# Side-chain recognition between a minibinder and an iron-sulfur domain

The target is a 2Fe-2S iron-sulfur cluster binding domain-containing protein from Hydrogenophaga.

Target sequence: MTIEPDESVPNGLPSPADQPRALSIRLHPSGRTVGVRPDQTIWAALDAAGVMWPVSCRNGSCRTCIGRLLAGEVRYTVPWPGLLPEEKAGGHVLPCVACPVTSVVLAPAEA

Starting minibinder sequence: SELARELREQLEFLKRMPFEELRRNLEHFIRMARLYLAELRREAREARSPRERREMERVADEFEREFRALVEEVRRRAQ

The predicted pose of the binder on its target:
Amino acid sequence: MTIEPDESVPNGLPSPADQPRALSIRLHPSGRTVGVRPDQTIWAALDAAGVMWPVSCRNGSCRTCIGRLLAGEVRYTVPWPGLLPEEKAGGHVLPCVACPVTSVVLAPAEA
Amino acid sequence: SELARELREQLEFLKRMPFEELRRNLEHFIRMARLYLAELRREAREARSPRERREMERVADEFEREFRALVEEVRRRAQ
């Protein structure tokens, strides 16, 4: 029951906080789900949840963190992220410098 | 080629970037320029026609010349 609106407040209202909805990262193929905020990089959220994801430079230039974005959209925190046009068209992502625009599904890079 | 088109667009974007932002990110842009140039020249070696190859090489050479001039100007202005 992950999406049922349950009033945690006695007044029968939805959550009393007007907090924005948290976005999620779903890891493929494991199916594990990790919460993420729009102002948080995907890598930072994975690290905070104890998920091991490759990283080195953390500035988008070395491409060590490269993965596949199977669903969802991201924005980058750096100008000119280290992805070639064909990699971007193929759904590749740099989680170390990508913040989610929507909930996303993330997989390791293909070999 | 898509890579050649994007490389030209990135050069124009860098030319319009505020000086302090360009200076602050210069090492990153040098690394990205090297990545894109290496890939464009690799695509040129695999081009289906000699005409297409020469066009890709021309774009790469033009970008390298202009980007190098930009880097030198940034370094000169920074001291």
């Amino acid at each position: 029951m992950t999406i049922e609106p349950d009033e945690s407040v006695p007044n029968g209202l939805p959550s009393p906080a007007d907090q924005p909805r948290a976005l999620s990262i779903r890891l493929h193929p494991s199916g594990r789900t990790v919460g993420v905020r729009p102002d948080q990089t995907i890598w930072a959220a994975l690290d905070a949840a104890g998920v091991m994801w490759p990283v080195s430079c953390r500035n988008g230039s070395c491409r060590t963190c490269i993965g596949r974005l199977l669903a969802g959209e991201v924005r980058y925190t750096v100008p000119w992220p280290g992805l070639l046009p064909e990699e971007k068209a193929g759904g590749h992502v740099l989680p170390c410098v990508a913040c989610p625009v929507t909930s996303v599904v993330l997989a390791p890079a293909e070999a | 080629s898509e890579l050649a088109r994007e490389l030209r667009e990135q050069l124009e974007f860098l030319k319009r970037m505020p000086f302090e932002e360009l200076r602050r990110n210069l090492e990153h842009f040098i690394r990205m320029a090297r990545l894109y140039l290496a890939e464009l020249r690799r695509e040129a070696r695999e081009a289906r026609s000699p005409r297409e190859r020469r066009e890709m090489e021309r774009v790469a050479d033009e970008f390298e010349r202009e980007f190098r001039a930009l880097v030198e100007e940034v370094r000169r202005r920074a001291q």

All structures and outcomes below come from computational prediction, not measurement, and real binding may differ.

## The target's Trp80 to Pro85 stretch

The first round puts isoleucine in place of the binder's Tyr36, and is predicted to weaken binding relative to the starting design, the first incumbent. From the second helix, Tyr36 lies against the target's Trp80, Leu84 and Pro85 and forms a hydrogen bond with the backbone of Leu83. The variant cannot be placed reliably on the target. Isoleucine has neither a broad ring nor a hydroxyl, so it probably gives up both packing and a polar anchor.

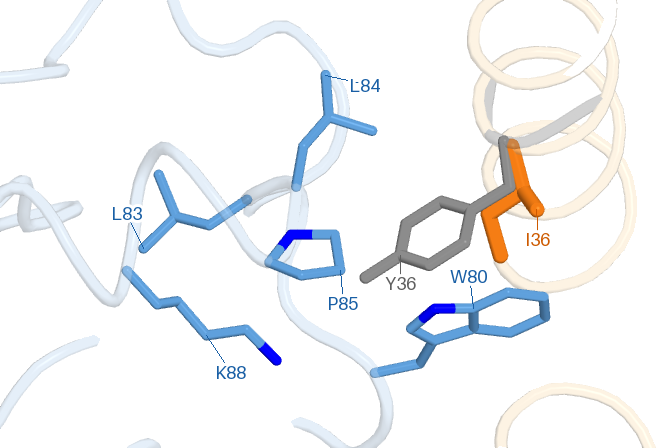
Isoleucine in place of Tyr36, overlaid on the incumbent's pose near Trp80, Leu83, Leu84 and Pro85, with the old side chain gray, the new one orange and target residues blue. Here and below, any dashes link polar atoms that lie close in one sampled model; the discussion ignores those that don't recur across predictions.

Valine in place of Met32, one turn earlier on that helix, brings a predicted gain. Methionine touches the target's Ser61, Trp80 and Gly82; valine keeps Trp80 and Gly82, and the binder's Leu35 now reaches Arg63 and Gly82. A compact side chain may let the helix settle closer to the target's loops. The Val32 design becomes the incumbent.

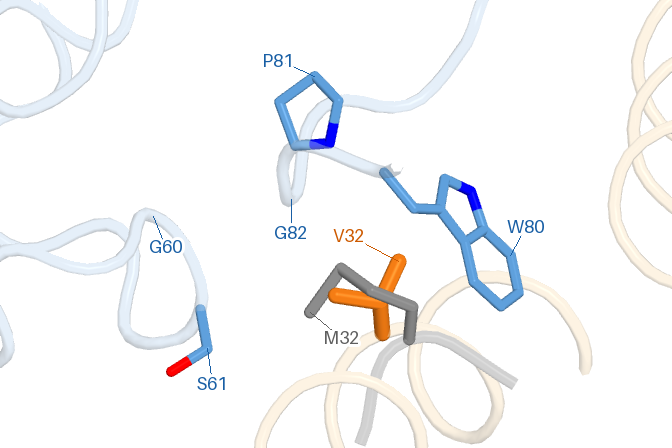
Valine in place of Met32, with the target's Ser61, Trp80 and Gly82.

Aspartate in place of Glu6, together with isoleucine in place of Leu35, is predicted to impair binding severely. In the incumbent, Glu6 on the first helix rests against the target's Pro85 and forms a salt bridge with Lys88, while Leu35 meets Arg63, Gly82 and Leu84. No dependable arrangement emerges for the variant. Both replacements preserve chemical class but shorten reach, and this round cannot divide the loss between them.

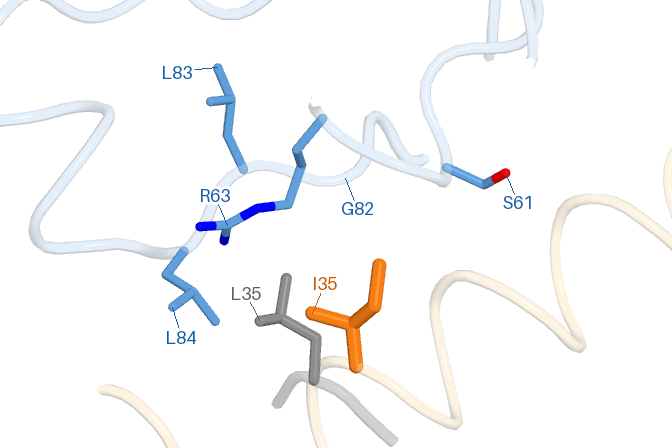
Isoleucine in place of Leu35, with the target's Arg63, Gly82 and Leu84.

With methionine in place of Glu6 and arginine in place of Gln10, the binder is predicted to bind more weakly. Met6 still touches the target's Pro85 but, being uncharged, cannot pair with Lys88. Arg10 lies against Trp80 as the glutamine does, and the binder's Val32 picks up Pro81. The missing salt bridge is a plausible cause, although neither replacement is examined alone.

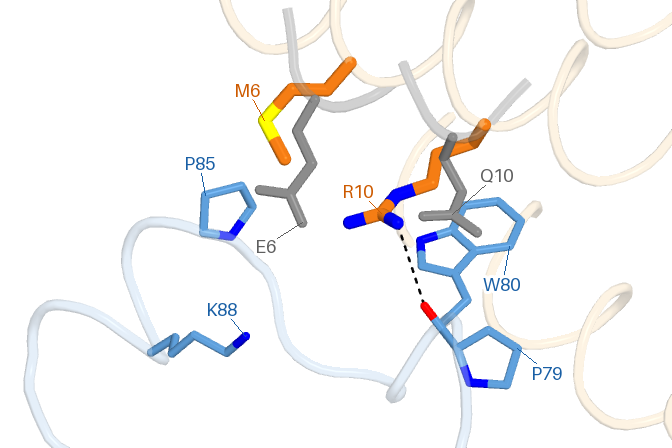
Methionine in place of Glu6 and arginine in place of Gln10, with the target's Trp80, Pro85 and Lys88.

Tyrosine in place of Leu35 gives a large predicted loss. The leucine fits among the target's Arg63, Gly82 and Leu84, whereas the tyrosine variant has no well-defined position. A long, rigid ring may be more than this space can hold.

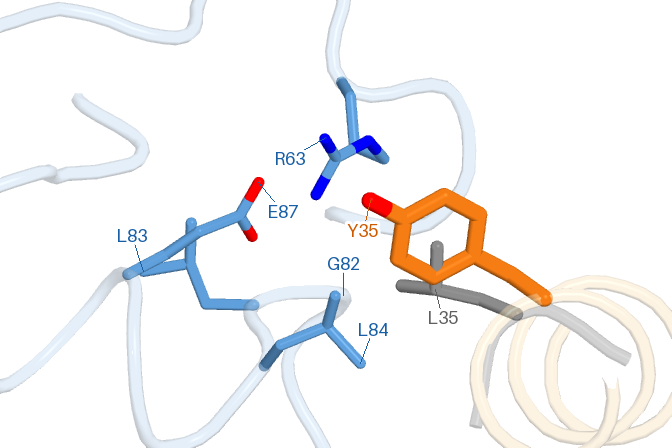
Tyrosine in place of Leu35, overlaid on the incumbent's pose beside the target's Arg63, Gly82 and Leu84.

The next round combines tryptophan in place of Val32 with isoleucine in place of Tyr36, and is predicted to be strongly deleterious. The incumbent uses these positions to cover the target from Trp80 to Pro85, and the variant's placement is uncertain. Ile36 has already given a predicted loss in the starting design. A bulky indole facing Gly82 could add crowding, but its share is unknown.

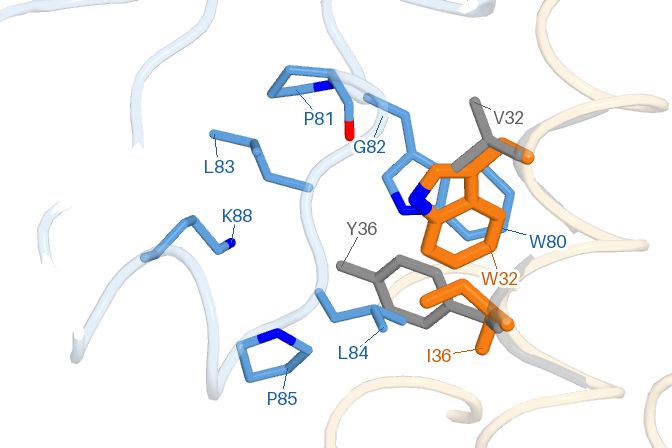
Tryptophan in place of Val32 and isoleucine in place of Tyr36, overlaid on the incumbent's pose along the target's Trp80 to Pro85.

Threonine in place of Leu35 is predicted to weaken binding greatly, and again no trustworthy complex results. Shorter and more polar than leucine, threonine is probably unable to span the target's Arg63, Gly82 and Leu84.

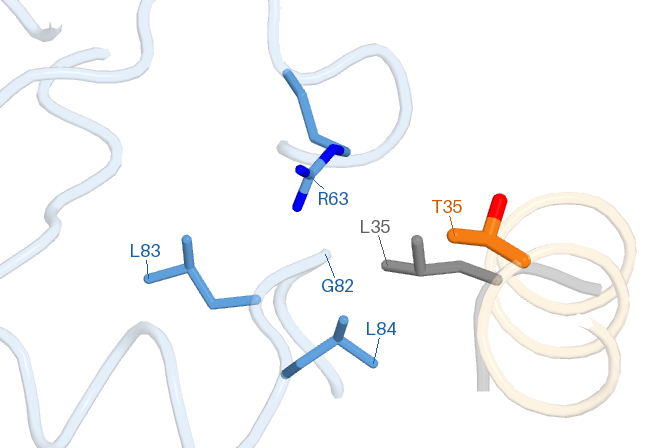
Threonine in place of Leu35, overlaid on the incumbent's pose near the target's Arg63, Gly82 and Leu84.

Isoleucine in place of Leu35, this time alone, is predicted to impair binding. It retains the target's Leu84 but loses Arg63 and Gly82, and the binder's Glu43 is no longer close to the like-charged Glu86. Since the two side chains are isomers, shape seems decisive: leucine branches farther from the backbone and presents its methyl groups farther out. The predicted loss is milder than with Asp6 also present, which suggests that shortening Glu6 carries a cost of its own.

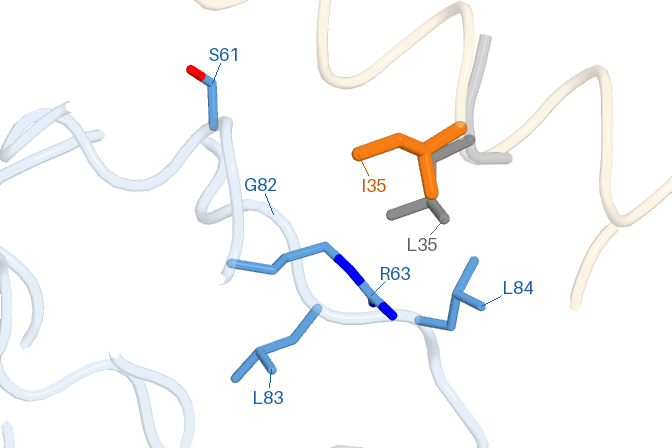
Isoleucine in place of Leu35, with the target's Arg63, Gly82 and Leu84.

## Around the target's Pro79, Trp80 and Pro85

Tyrosine in place of Phe29, on the second helix, leads to a predicted loss. Either ring contacts the target's Pro79 and Trp80, and the variant even adds contacts from the binder's Glu2 to Pro85 and Tyr36 to Leu83. The contacts do not explain the result; one possibility is that a polar group is poorly accommodated in this nonpolar spot.

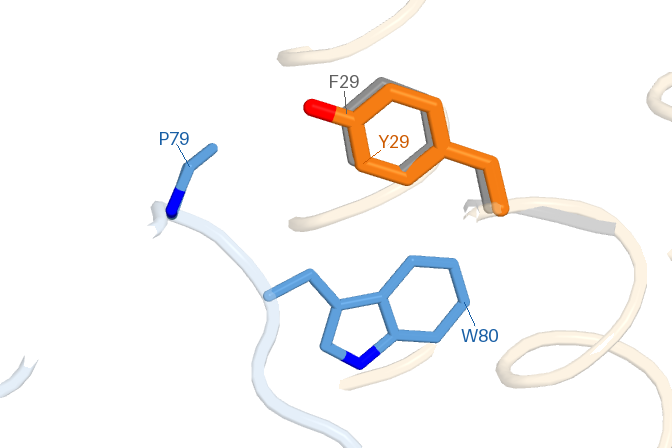
Tyrosine in place of Phe29, with the target's Pro79 and Trp80.

With lysine in place of Phe29, the design is predicted to bind far more weakly. Phenylalanine offers a flat, nonpolar face to the rings of the target's Pro79 and Trp80, while the lysine variant finds no convincing position. Taken with tyrosine, this suggests that the site favors a purely hydrophobic side chain.

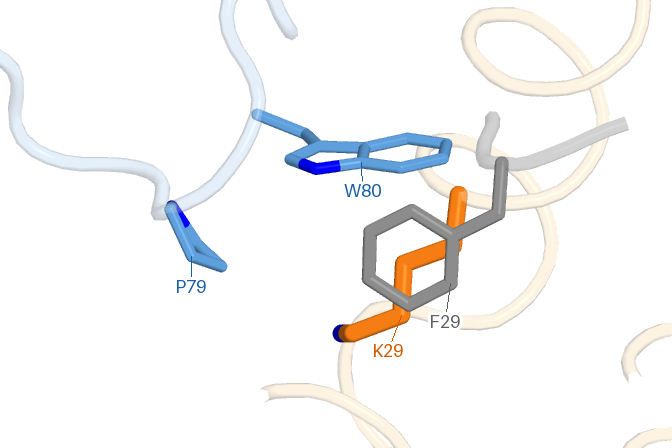
Lysine in place of Phe29, with the target's Pro79 and Trp80.

Methionine in place of Gln10 is predicted to be highly deleterious. The glutamine lies against the target's Trp80, and without it the complex cannot be modelled with confidence. Methionine would ordinarily suit an indole neighbor, so the reason is unclear. The amide may matter in a way that the contacts do not reveal.

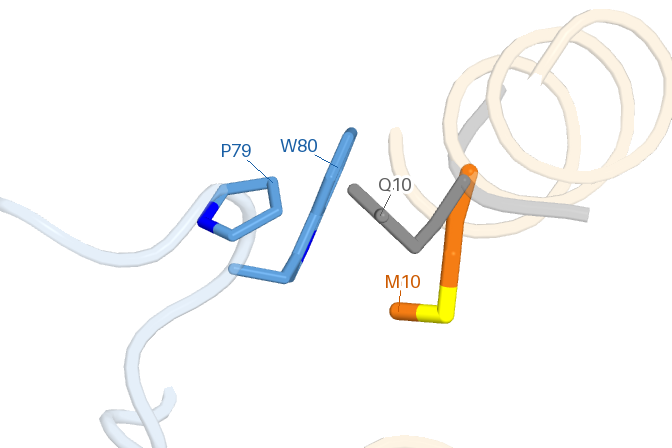
Methionine in place of Gln10, with the target's Pro79 and Trp80.

Isoleucine in place of Leu14, one turn farther along the first helix, is predicted to be neutral. Both touch the target's Trp80. Elsewhere, the binder's Asn25 gains Pro79 as Phe13 loses it, and Tyr36 gains packing against Leu83. This position appears less sensitive to branching than position 35, and the incumbent keeps leucine.

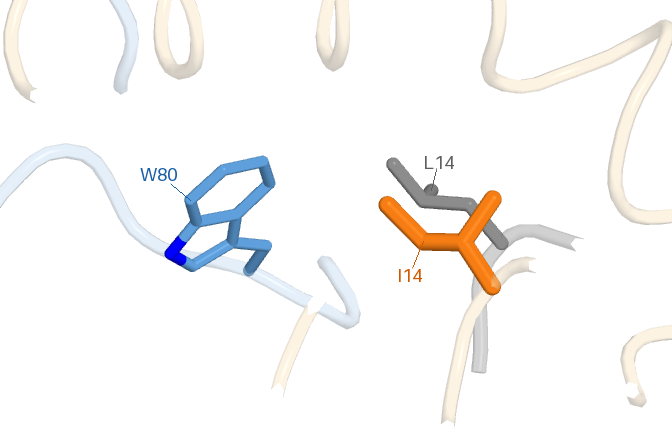
Isoleucine in place of Leu14, with the target's Trp80.

Lysine in place of Glu2 leaves predicted binding about the same. Near the start of the first helix, either residue only grazes the target's Pro85, which may be why reversing the charge matters so little. The binder's His28 gains a contact with Val78, but the replacement is not retained.

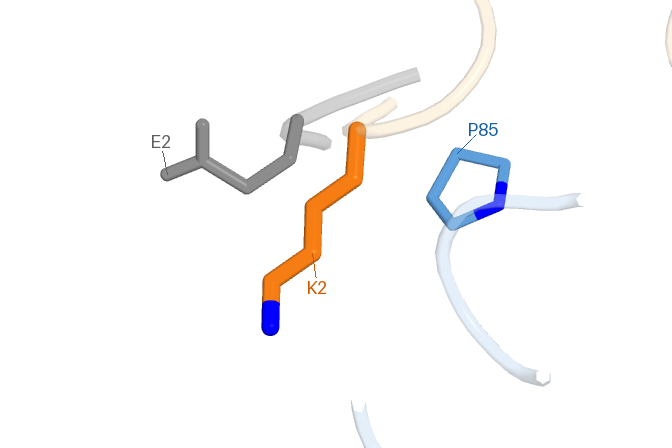
Lysine in place of Glu2, with the target's Pro85.

## The target's Asn59 to Ser61 loop

Tyrosine in place of His28, on the second helix, is predicted to weaken binding. In the incumbent, histidine lies along the target's Asn59, Gly60 and Ser61 and forms hydrogen bonds with the backbone of Asn59 and Trp80. Tyrosine instead meets Val78 and Trp80 and bonds to the backbone of Gly82, while the binder's Glu2 comes against Pro85. The larger ring may fit poorly beside the Asn59 loop, and its new partners do not appear to compensate.

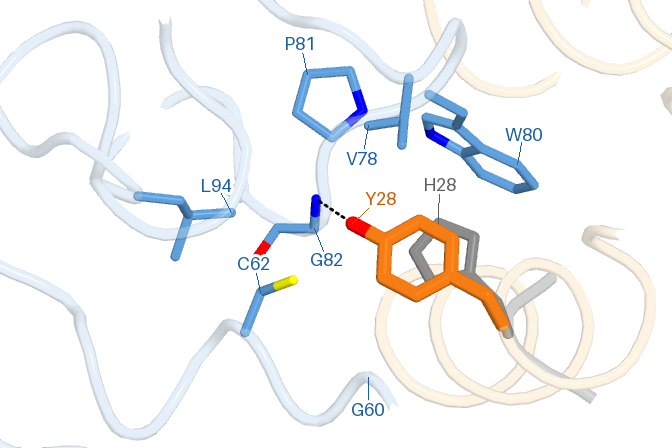
Tyrosine in place of His28, with the target's Val78, Trp80 and Gly82.

Tyrosine in place of Arg31 is also predicted to impair binding. Both side chains touch the target's Ser61, so the contacts offer no explanation. A flexible, charged residue may simply suit this polar edge better than a rigid ring.

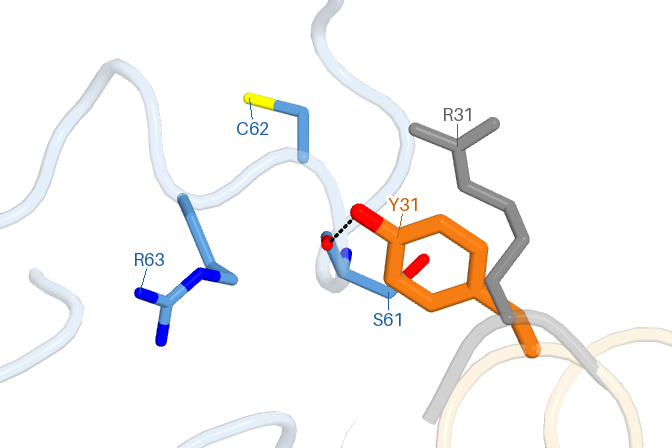
Tyrosine in place of Arg31, with the target's Ser61, Cys62 and Arg63.

With alanine in place of His28, the design is predicted to bind much more tightly. Alanine gives up the histidine's hydrogen bonds and touches only the target's Asn59, but the binder's Val32 gains Pro81 and Tyr36 gains packing against Leu83. A ring at position 28, whether histidine or tyrosine, may keep the helix from seating fully, a cost that would outweigh its hydrogen bonds. The design with Ala28 and Val32 becomes the incumbent.

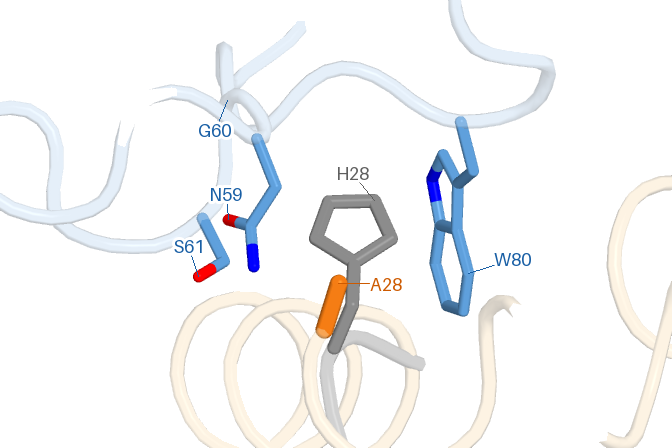
Alanine in place of His28, with the target's Asn59, Gly60, Ser61 and Trp80.

## Trp80 and the margins of the interface

Lysine in place of Ala33, on the second helix, produces a large predicted loss. Both contact the target's Trp80, but the first helix changes its grip. The binder's Phe13 and Met17 gain Trp80, Leu7 loses it, and Glu6 loses both Pro85 and its salt bridge with Lys88. The long, charged side chain probably intrudes on the space around the indole and shifts its neighbors.

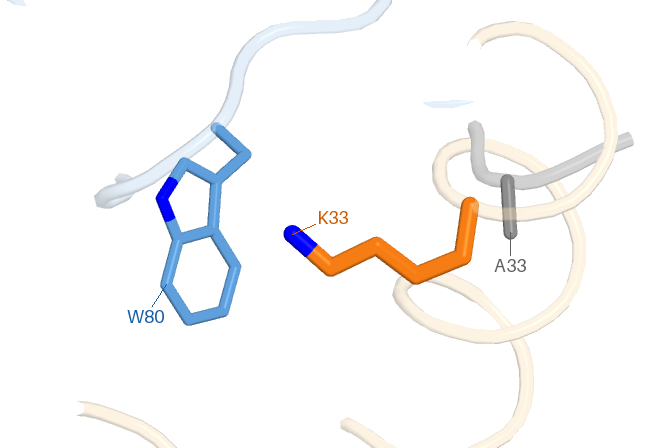
Lysine in place of Ala33, with the target's Trp80.

Threonine in place of Glu2, together with methionine in place of Phe13, is predicted to improve binding. Thr2 makes proper contact with the target's Pro85, which glutamate only brushes, and Met13 takes over the phenylalanine's contact with Pro79. Threonine's methyl group and methionine's pliable chain could each suit a proline ring, but neither can be credited separately. Both pass into the new incumbent.

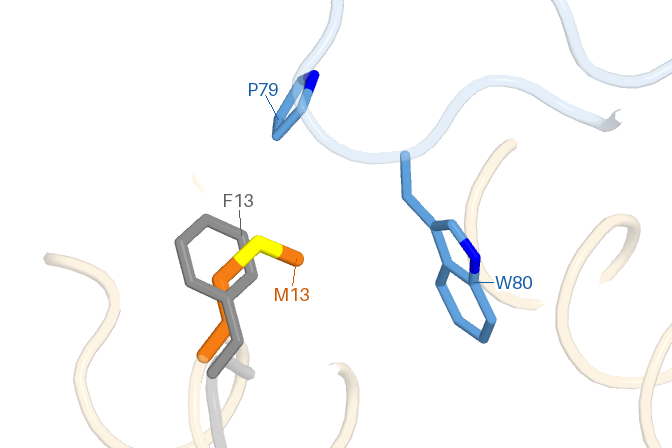
Methionine in place of Phe13, with the target's Pro79 and Trp80.

Lysine in place of Glu39, on the second helix, is predicted to be neutral. It preserves the contact with the target's Leu84 and adds a salt bridge with Glu86. An ion pair at the margin probably competes with water and so contributes little. The incumbent keeps glutamate.

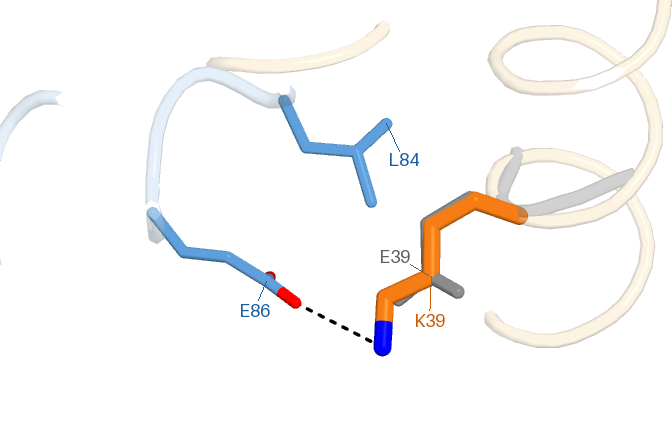
Lysine in place of Glu39, with the target's Leu84 and Glu86.

## What the target wants from a binder

The best design overall carries Thr2, Met13, Ala28 and Val32. It is predicted to bind much more tightly than the starting design, and its interface is modelled with confidence.

Final sequence: STLARELREQLEMLKRMPFEELRRNLEAFIRVARLYLAELRREAREARSPRERREMERVADEFEREFRALVEEVRRRAQ

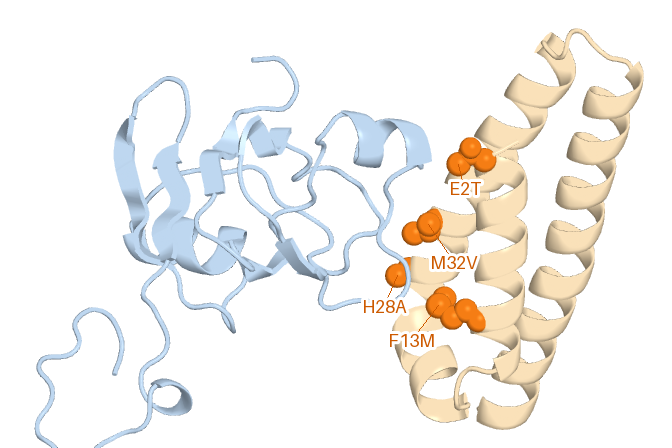
The final complex, with the target pale blue, the binder pale orange and the side chains that differ from the start as orange spheres.

The predictions favor a close, largely nonpolar fit around the target's Trp80, which is met by the binder's Leu7, Gln10, Leu14, Phe29, Val32, Ala33, Tyr36 and Phe63. Phe29 is favored as an unsubstituted ring against Pro79 and Trp80, and Tyr36 as a ring that also bonds to the backbone of Leu83. Leu35 offers the shape that spans Arg63, Gly82 and Leu84. Glu6, paired with Lys88, appears worth keeping, as do Gln10 and Arg31.

Where the second helix approaches the target's loops, the predictions favor small side chains: alanine at binder positions 28 and 33 and valine at 32. Thr2 and Met13 are favored as a pair, while isoleucine at 14 or a charge reversal at 2 or 39 makes little predicted difference. The predictions argue against rings at 28, 31 and 35, side chains that branch close to the backbone at 35 and 36, polar groups at 29, lysine at 33 and methionine at 10. On this target, they reward room for close packing more than an extra hydrogen bond or a salt bridge at the edge.